# An antibody against a helical face of a DUF465 protein

The target is a DUF465 domain-containing protein from Acidobacteriota, possibly just one domain of it: MIVAMIDANHISERLASLRLEMSDLRVANARYWSRKEHTALDKQASALRQQRLIEIKLELADMSKRCA

The starting antibody Fv pairs a heavy chain (HC) with a light chain (LC): VH: EVQLVQSGAELKKPGESLKISCKASGYISSRLIFVWVRQMPGEGLEWMGSISLGNSKTRYSLSFEGRVTFSVDKSTTTAYLQWSSLKVSDSAIYYCARSAYYDGYLGPLNPWGQGTLVTVSS VL: DIVMTQSPSSLSASVGDRVTITCRASQSINNGLNWYQQKPGKAPKVLIYAASYLQSGIPSRFSGSGSGSHFTLTISSLQPEDFATYYCQEDESSYGWTFGQGTKVEIK

Folding the sequences together gives this model.
């Protein structure tokens, strides 16, 4: 009912948010991987992006199961 | 997906003010940057400047600083482009487009709004 | 400001031709270069980002290469829908989103 409609709308917004973040992550990774040299800070940021991408993929997979 | 919908065409006289809009819909992130681009009749693309949705920080290209004003309304996720006094030479199509930062990396302009035709004639 | 210079300004080609467009930056922009296609009366569309990465949904006949100050866009086999104007654009500079002057690709 009203609670179920709010949950569905919230899930839809979360999916769009996660997909957009994945797109922006891929652009950042493309810029990073095309450079010949990386600082220690750049490498650390890249590792965090990889971890974040894994987390997003897991959340998307979980949401797909609940919507299936 | 993000969509950018711009306000309708404008027919104005020299000296009049104008404010046109670009509404972002779909998922909207604080990383969003609205970028304004001018295209004069039969000419190429010319960036005018940008405004960040998250902190309203603006950047103006040298050609447009002092000539236009950018603003954003966070509650409606709408960016605005303003002139205080239009000139005939302001006649052009004005596009807005999305960019974003992630870890200091700037993204390409995607998507684009449909454009707003501004015609200024006496 | 950075100056972005495209070459050629226009070209005529036939369907099936290999087309190469170049873009030169007045200073190094690393791989911060994007390519756009614009058809008459339409908003531009991104083809390539970060010099060589194909945007999702863009046909694989489009490819980009280069880094630093010299970049190319290649269309391996020109199709009827590819007759358009192409723009390079930098986004590495702290000054913004400078465009090249455009390259018009016309039917021979």
């Amino acid at each position: 009912m009203i609670v179920a409609m709010i949950d569905a709308n919230h899930i839809s917004e979360r999916l769009a948010s996660l997909r957009l973040e994945m797109s922006d992550l891929r652009v950042a990774n493309a810029r990073y991987w095309s450079r010949k040299e990386h600082t220690a800070l750049d490498k650390q940021a890249s590792a965090l992006r990889q971890q974040r991408l894994i987390e997003i993929k897991l959340e998307l997979a979980d949401m797909s199961k609940r919507c299936a | 997906e993000v969509q950018l919908v711009q306000s309708g065409a404008e027919l104005k006289k020299p000296g009049e003010s104008l404010k046109i809009s670009c509404k972002a819909s779909g998922y909207i992130s604080s990383r969003l940057i609205f970028v304004w681009v001018r295209q004069m009749p039969g000419e190429g693309l010319e960036w005018m400047g940008s405004i960040s949705l998250g902190n309203s920080k603006t950047r103006y290209s040298l050609s447009f600083e002092g000539r236009v004003t950018f603003s954003v309304d966070k509650s409606t996720t709408t960016a605005y482009l303003q002139w205080s006094s239009l000139k005939v030479s302001d006649s052009a199509i004005y596009y807005c487009a999305r960019s974003a930062y992630y870890d200091g990396y700037l993204g390409p302009l995607n998507p684009w709004g449909q454009g707003t035709l501004v015609t200024v004639s006496s | 400001d950075i100056v972005m210079t495209q070459s050629p300004s226009s070209l005529s080609a036939s369907v099936g031709d290999r087309v190469t467009i170049t873009c030169r930056a007045s200073q190094s922009i690393n791989n911060g270069l994007n390519w756009y296609q614009q058809k008459p009366g339409k908003a531009p569309k991104v083809l390539i980002y970060a010099a060589s990465y194909l945007q999702s949904g863009i046909p694989s006949r489009f490819s980009g290469s280069g880094s630093g100050s010299h970049f190319t866009l290649t269309i391996s086999s020109l199709q009827p829908e590819d007759f358009a104007t192409y723009y390079c654009q930098e986004d590495e500079s702290s000054y913004g989103w400078t465009f090249g002057q455009g390259t018009k690709v016309e039917i021979k």

The site is mostly helical, running from Ala16 to Arg35 and taking in Ala45, Arg49 and Arg52. Acidic Glu21 and Asp24 and basic Arg31 and Arg49 sit among hydrophobic residues such as Leu20, Leu25 and Val27.

Numbering is sequential along each chain. Antibody residues carry HC or LC, and all others belong to the target. Every structure and binding outcome here is computed rather than measured.

## Around Asp24 and Arg49

Problem: Round 1 puts threonine in place of HC Ser29, which grazes Leu20, and phenylalanine in place of HC Asp103, which forms a salt bridge with Arg49. What happens?

Solution: The pair is expected to hurt, and no reliable pose emerges. Losing the salt bridge is a plausible cause, though the swaps are not tested separately.

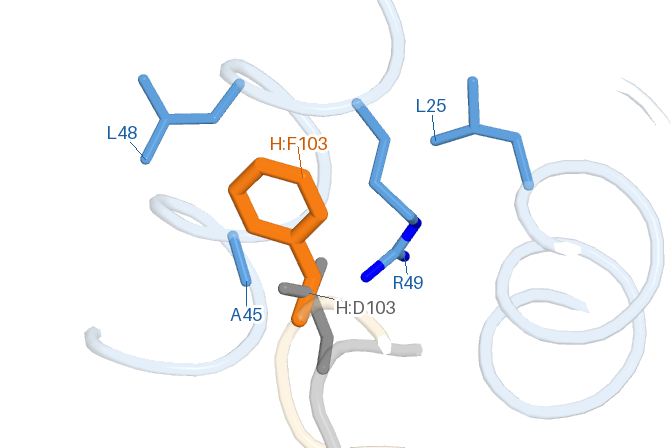
Phenylalanine in place of HC Asp103 near Leu25, Ala45, Leu48 and Arg49, with the old side chain gray, the new one orange and target residues blue. The close-ups each come from a single predicted structure, whose polar contacts are dashed; a bond that most other predictions lack is treated as absent in the text.

Problem: HC Arg98, at the base of CDR-H3, rests against Leu20 and pairs with Asp24. How does phenylalanine fare in its place?

Solution: This variant is expected to be a far weaker binder, and its position is uncertain. A ring could cover leucine, but it cannot balance aspartate's charge.

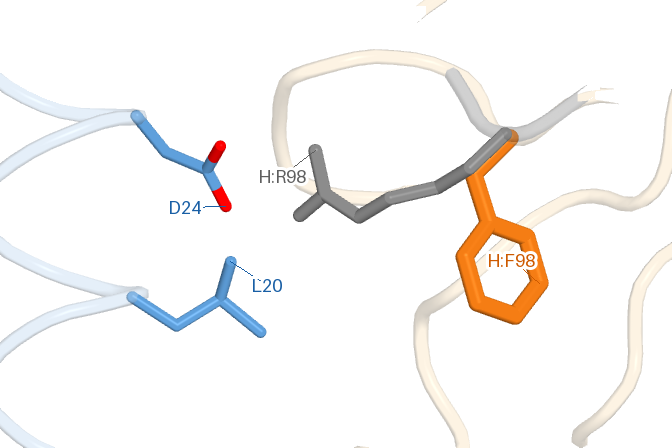
Phenylalanine in place of HC Arg98, overlaid on the earlier pose near Leu20 and Asp24.

Problem: HC Ala100 just brushes Asp24, and LC Ser52 has no steady contact. What about threonine in place of the first and lysine in place of the second?

Solution: The swaps are expected to hurt, so the start remains the running best. HC Thr100 packs against Asp24, while LC Lys52 finds no partner. HC Tyr102 stops packing on Glu21, and HC Leu106 loses a backbone hydrogen bond to Arg31, suggesting that CDR-H3 shifts.

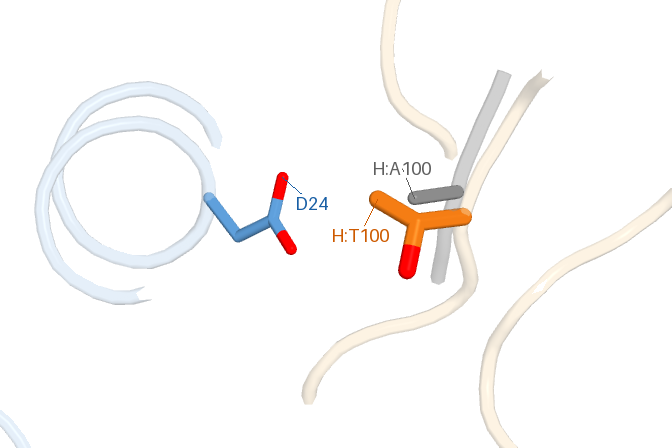
Threonine in place of HC Ala100, beside Asp24.

## The ends and middle of the helical face

Problem: Round 4 tries alanine in place of HC Tyr27, which touches Ala16 and hydrogen-bonds to Ser17, and leucine in place of LC Asp91, a salt-bridge partner of Arg31. Which way does it go?

Solution: The result is expected to be a stronger binder and becomes the running best. HC Ala27 nestles against Ala16 and Leu20, LC Leu91 only skims Arg31, and the HC Leu106 hydrogen bond disappears. With polar contacts lost, the gain has no obvious explanation.

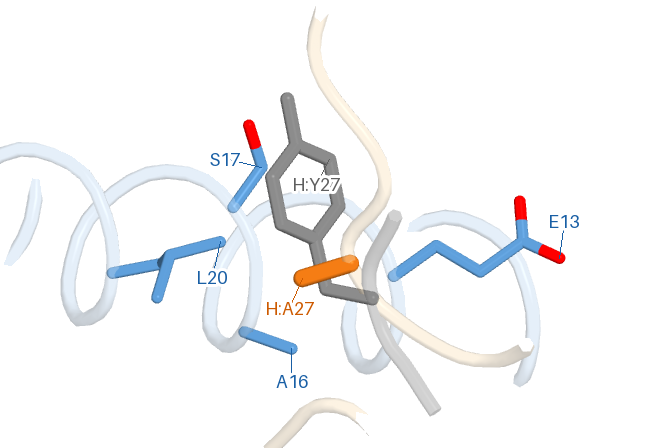
Alanine in place of HC Tyr27, near Glu13, Ala16, Ser17 and Leu20.

Problem: Threonine returns in place of HC Ala100, at the edge of Asp24, now with aspartate in place of HC Tyr101, which has no lasting contact. What follows?

Solution: Together they are expected to help, and both carry forward. HC Thr100 presses on Asp24, and HC Asp101 stays clear of the target. HC Ala27 leaves Leu20, and HC Arg31 lets go of Glu21 and Asp24, so the contacts do not account for the improvement.

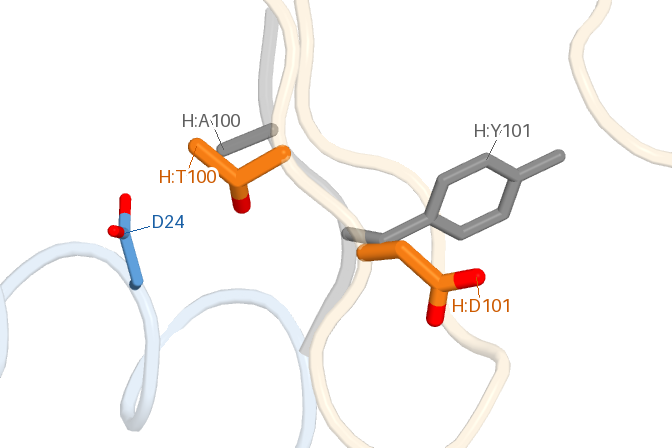
Threonine in place of HC Ala100 and aspartate in place of HC Tyr101, with Asp24.

Problem: HC Gly107 lies just within reach of Val27. What does tyrosine do in its place?

Solution: Expect a much weaker binder, with no dependable pose. The loop probably lacks room for a large side chain, or needs glycine's backbone freedom.

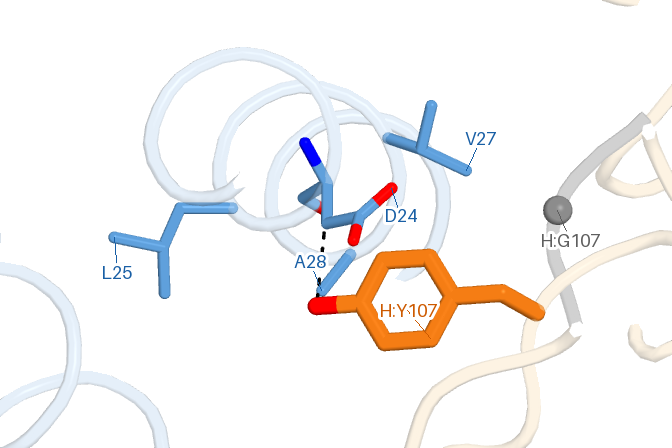
Tyrosine in place of HC Gly107, near Asp24, Leu25, Val27 and Ala28.

Problem: LC Asn31, in CDR-L1, packs against and hydrogen-bonds to Arg31 and Ser34, and also bonds to the Ala30 backbone. How does leucine compare?

Solution: Leucine is expected to hurt badly, leaving the docking unclear. It is similar in size, but its side chain cannot make hydrogen bonds, which likely matter here.

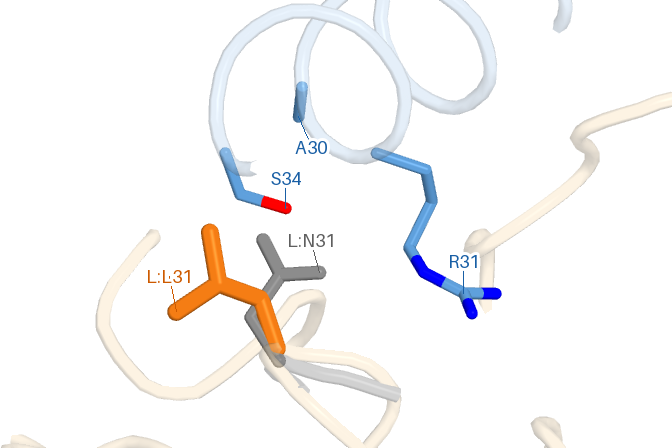
Leucine in place of LC Asn31, overlaid on the earlier pose near Ala30, Arg31 and Ser34.

## Beside Glu21 and Asp24

Problem: Round 8 puts alanine back in place of HC Thr100, which leans on Asp24. What is the effect?

Solution: The swap is expected to help, giving a new running best. Contact with Asp24 becomes faint, and HC Arg31 packs on Glu21 again, perhaps because the smaller residue relieves crowding. Only HC Asp101 separates this design from round 4's, so it earns the credit for the gain between them.

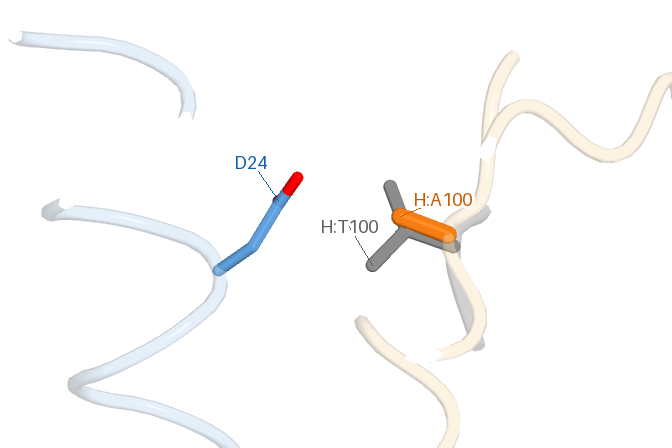
Alanine in place of HC Thr100, beside Asp24.

Problem: What about lysine in place of HC Ala100, which again only grazes Asp24?

Solution: A far weaker binder is expected, and no trustworthy pose appears. The charge suits aspartate, but as with threonine, space seems to be limiting.

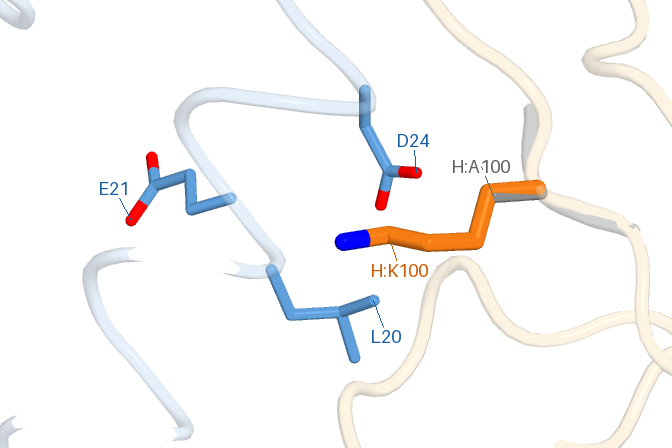
Lysine in place of HC Ala100, overlaid on the earlier pose near Leu20, Glu21 and Asp24.

Problem: Round 10 uses glutamine in place of HC Arg31, which touches Glu21 and pairs with Asp24, and lysine in place of HC Gly107, near Val27. How do they fare?

Solution: They are expected to hurt greatly, and the pose is unresolved. One removes a salt bridge and the other adds bulk where tyrosine fared poorly, so either could be responsible.

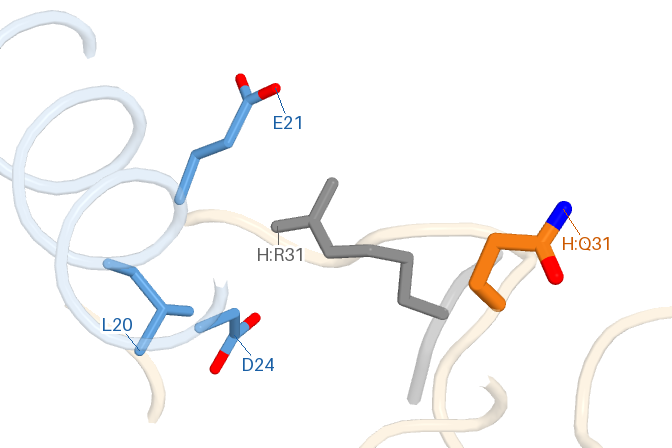
Glutamine in place of HC Arg31, overlaid on the earlier pose near Leu20, Glu21 and Asp24.

## Around Ala30 and Arg31

Problem: LC Tyr95, in CDR-L3, makes no consistent target contact. What does aspartate do in its place?

Solution: Predicted binding is about the same, and the running best stands. Aspartate also stays off the target, which probably explains the indifference.

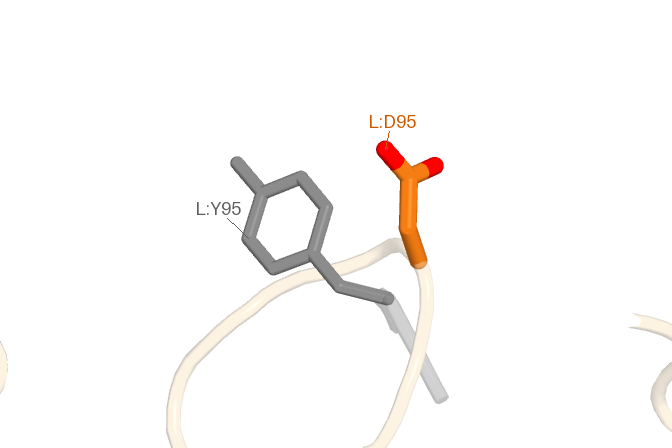
Aspartate in place of LC Tyr95, with no target residue close enough to draw.

Problem: HC Tyr105 lies across Ala28, Arg31 and Tyr32, while LC Asn30 has no steady partner. What comes of proline in place of the tyrosine and glycine in place of the asparagine?

Solution: The variant is expected to be a much weaker binder, with no clear placement. Proline removes a broad aromatic surface and constrains the backbone, making it the likelier cause, though glycine may contribute.

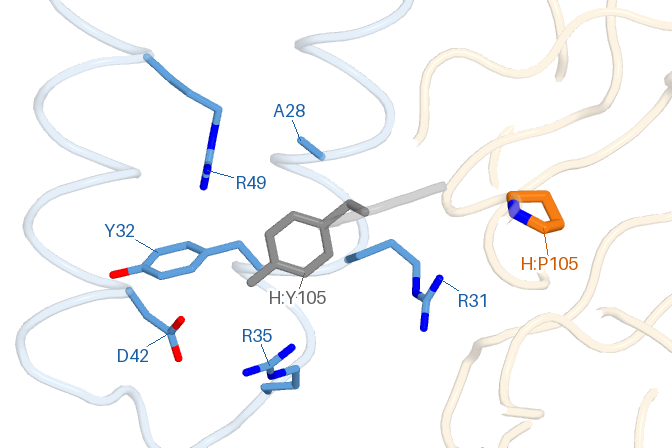
Proline in place of HC Tyr105, overlaid on the earlier pose near Ala28, Arg31, Tyr32, Arg35, Asp42 and Arg49.

Problem: Round 13 tries glutamine in place of LC Asn31, which hydrogen-bonds to Ala30, Arg31 and Ser34, and glutamate in place of LC Leu91, at the fringe of Arg31. What results?

Solution: The combination is expected to hurt severely, and the pose is in doubt. Glutamine may be too long for asparagine's bonds, or an acid may be unwelcome at LC position 91.

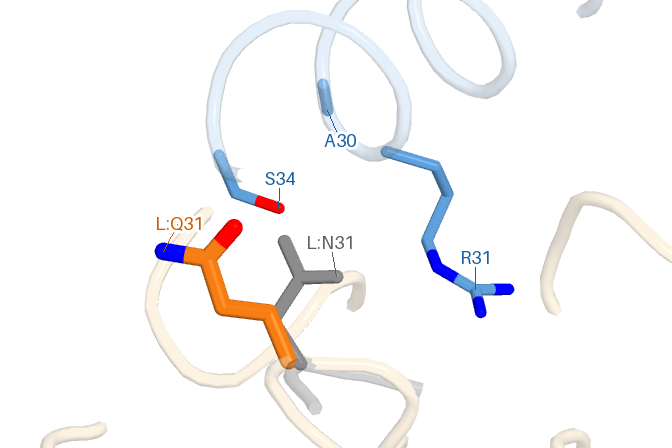
Glutamine in place of LC Asn31, overlaid on the earlier pose near Ala30, Arg31 and Ser34.

Problem: LC Tyr53, in CDR-L2, rests on Ala30. Does tryptophan in its place make a difference?

Solution: Little change is expected, and tyrosine stays. Tryptophan covers the same alanine, suggesting that either ring is enough for so small a partner.

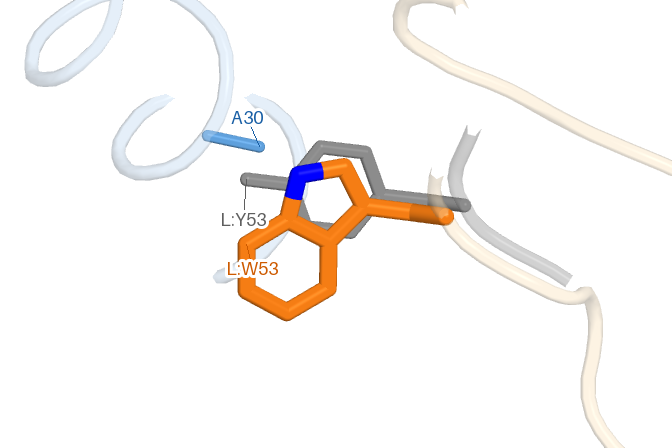
Tryptophan in place of LC Tyr53, beside Ala30.

## From Glu21 across to Arg31 and Arg49

Problem: HC Tyr102 hydrogen-bonds to Glu21 and packs against it, Asp24, Leu25 and Arg49. How does tryptophan do in its place?

Solution: Here tryptophan is expected to hurt a great deal, and no convincing pose forms. It lacks the hydroxyl, and its wider ring may not fit among these neighbors.

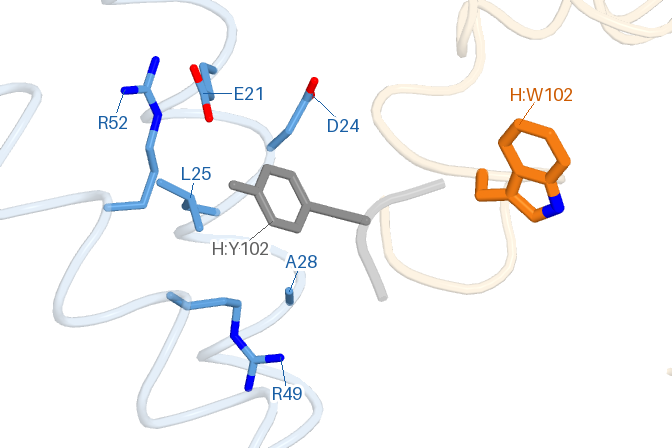
Tryptophan in place of HC Tyr102, overlaid on the earlier pose near Glu21, Asp24, Leu25, Ala28, Arg49 and Arg52.

Problem: LC Gly32 makes only glancing contact with Arg31. What about serine in its place?

Solution: A weaker binder is expected. Serine hydrogen-bonds to Arg31 and the HC Leu106 backbone bond returns, but LC Asn31 loses its own bond to that arginine. The new arrangement may displace a more useful one.

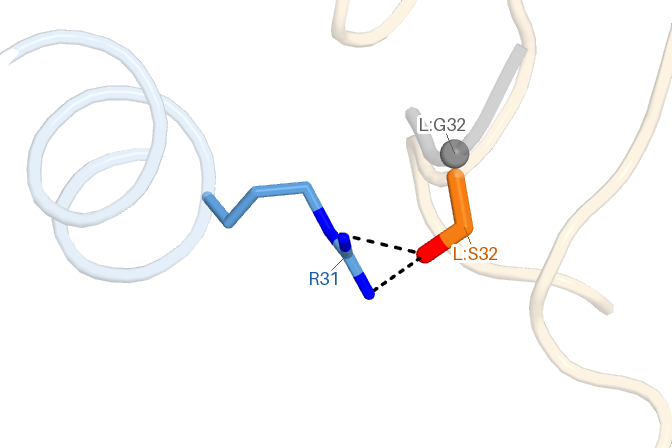
Serine in place of LC Gly32, beside Arg31.

Problem: Round 17 restores aspartate in place of LC Leu91, which hardly meets Arg31. What does the original residue do now?

Solution: It is expected to hurt sharply, with no secure pose. This supports leucine's part in round 4. Burying an acid next to LC Glu92 may cost more than a salt bridge repays.

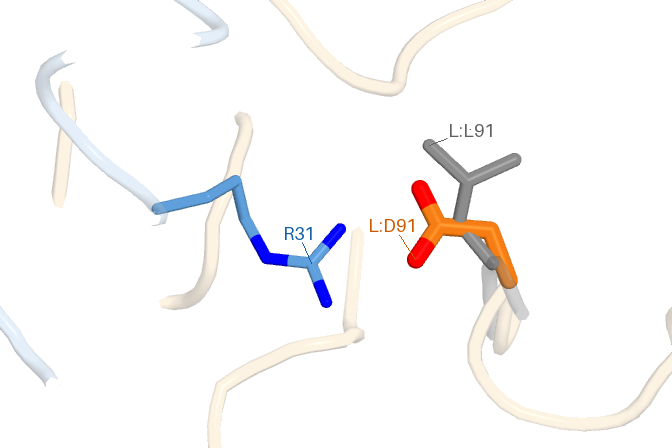
Aspartate in place of LC Leu91, overlaid on the earlier pose near Arg31.

Problem: What happens with arginine in place of HC Tyr102, the residue touching Glu21, Asp24, Leu25 and Arg49?

Solution: This variant is expected to be a far weaker binder, and its pose is unreliable. Arginine could pair with the acids, but would bring positive charge near Arg49. Taken with tryptophan, the result suggests that tyrosine's particular shape and hydroxyl matter.

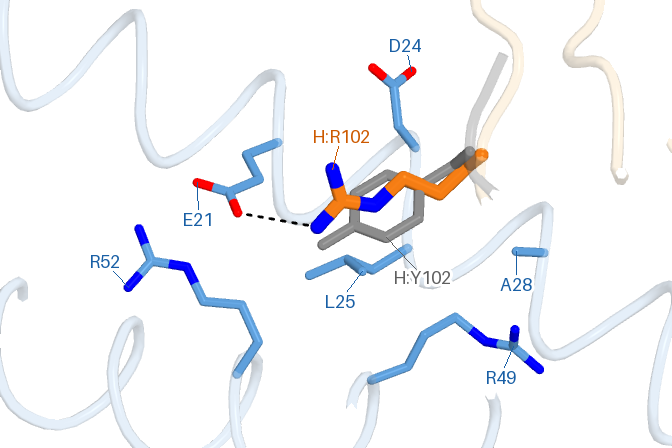
Arginine in place of HC Tyr102, near Glu21, Asp24, Leu25, Ala28, Arg49 and Arg52.

## The whole interface

The overall best comes from round 8, with alanine in place of HC Tyr27, aspartate in place of HC Tyr101 and leucine in place of LC Asp91. It is expected to be a far stronger binder than the start, though its predicted interface is only moderately confident.

Its sequence: VH: EVQLVQSGAELKKPGESLKISCKASGAISSRLIFVWVRQMPGEGLEWMGSISLGNSKTRYSLSFEGRVTFSVDKSTTTAYLQWSSLKVSDSAIYYCARSADYDGYLGPLNPWGQGTLVTVSS VL: DIVMTQSPSSLSASVGDRVTITCRASQSINNGLNWYQQKPGKAPKVLIYAASYLQSGIPSRFSGSGSGSHFTLTISSLQPEDFATYYCQELESSYGWTFGQGTKVEIK

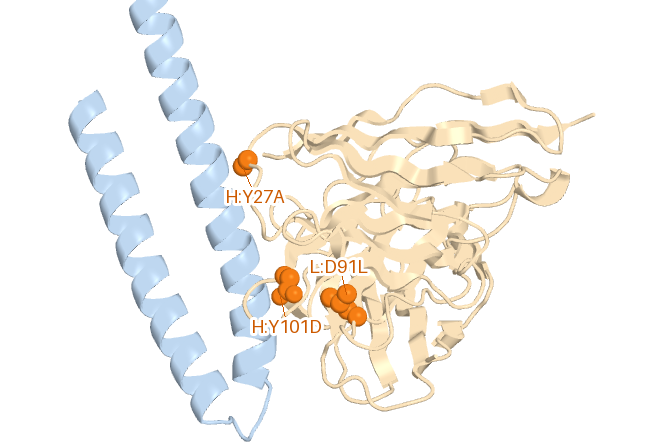
The final complex, with the target pale blue, the binder pale orange and side chains that differ from the start as orange spheres.

The predictions favor keeping HC Arg98 against Asp24, HC Tyr102 between Glu21 and Arg49, and the short amide of LC Asn31 beside Ala30, Arg31 and Ser34. Paired swaps give less direct support for HC Arg31 at the acidic patch, HC Asp103 at Arg49 and the HC Tyr105 ring over Ala28, Arg31 and Tyr32. LC Glu92 supplies an untested salt bridge to Arg31.

Around these anchors, the predictions favor small residues at HC Ala100, HC Gly107 and LC Gly32, leucine over aspartate at LC position 91, and aspartate over tyrosine at HC position 101. They argue against adding bulk at those small positions, or adding a charge simply because its opposite lies nearby.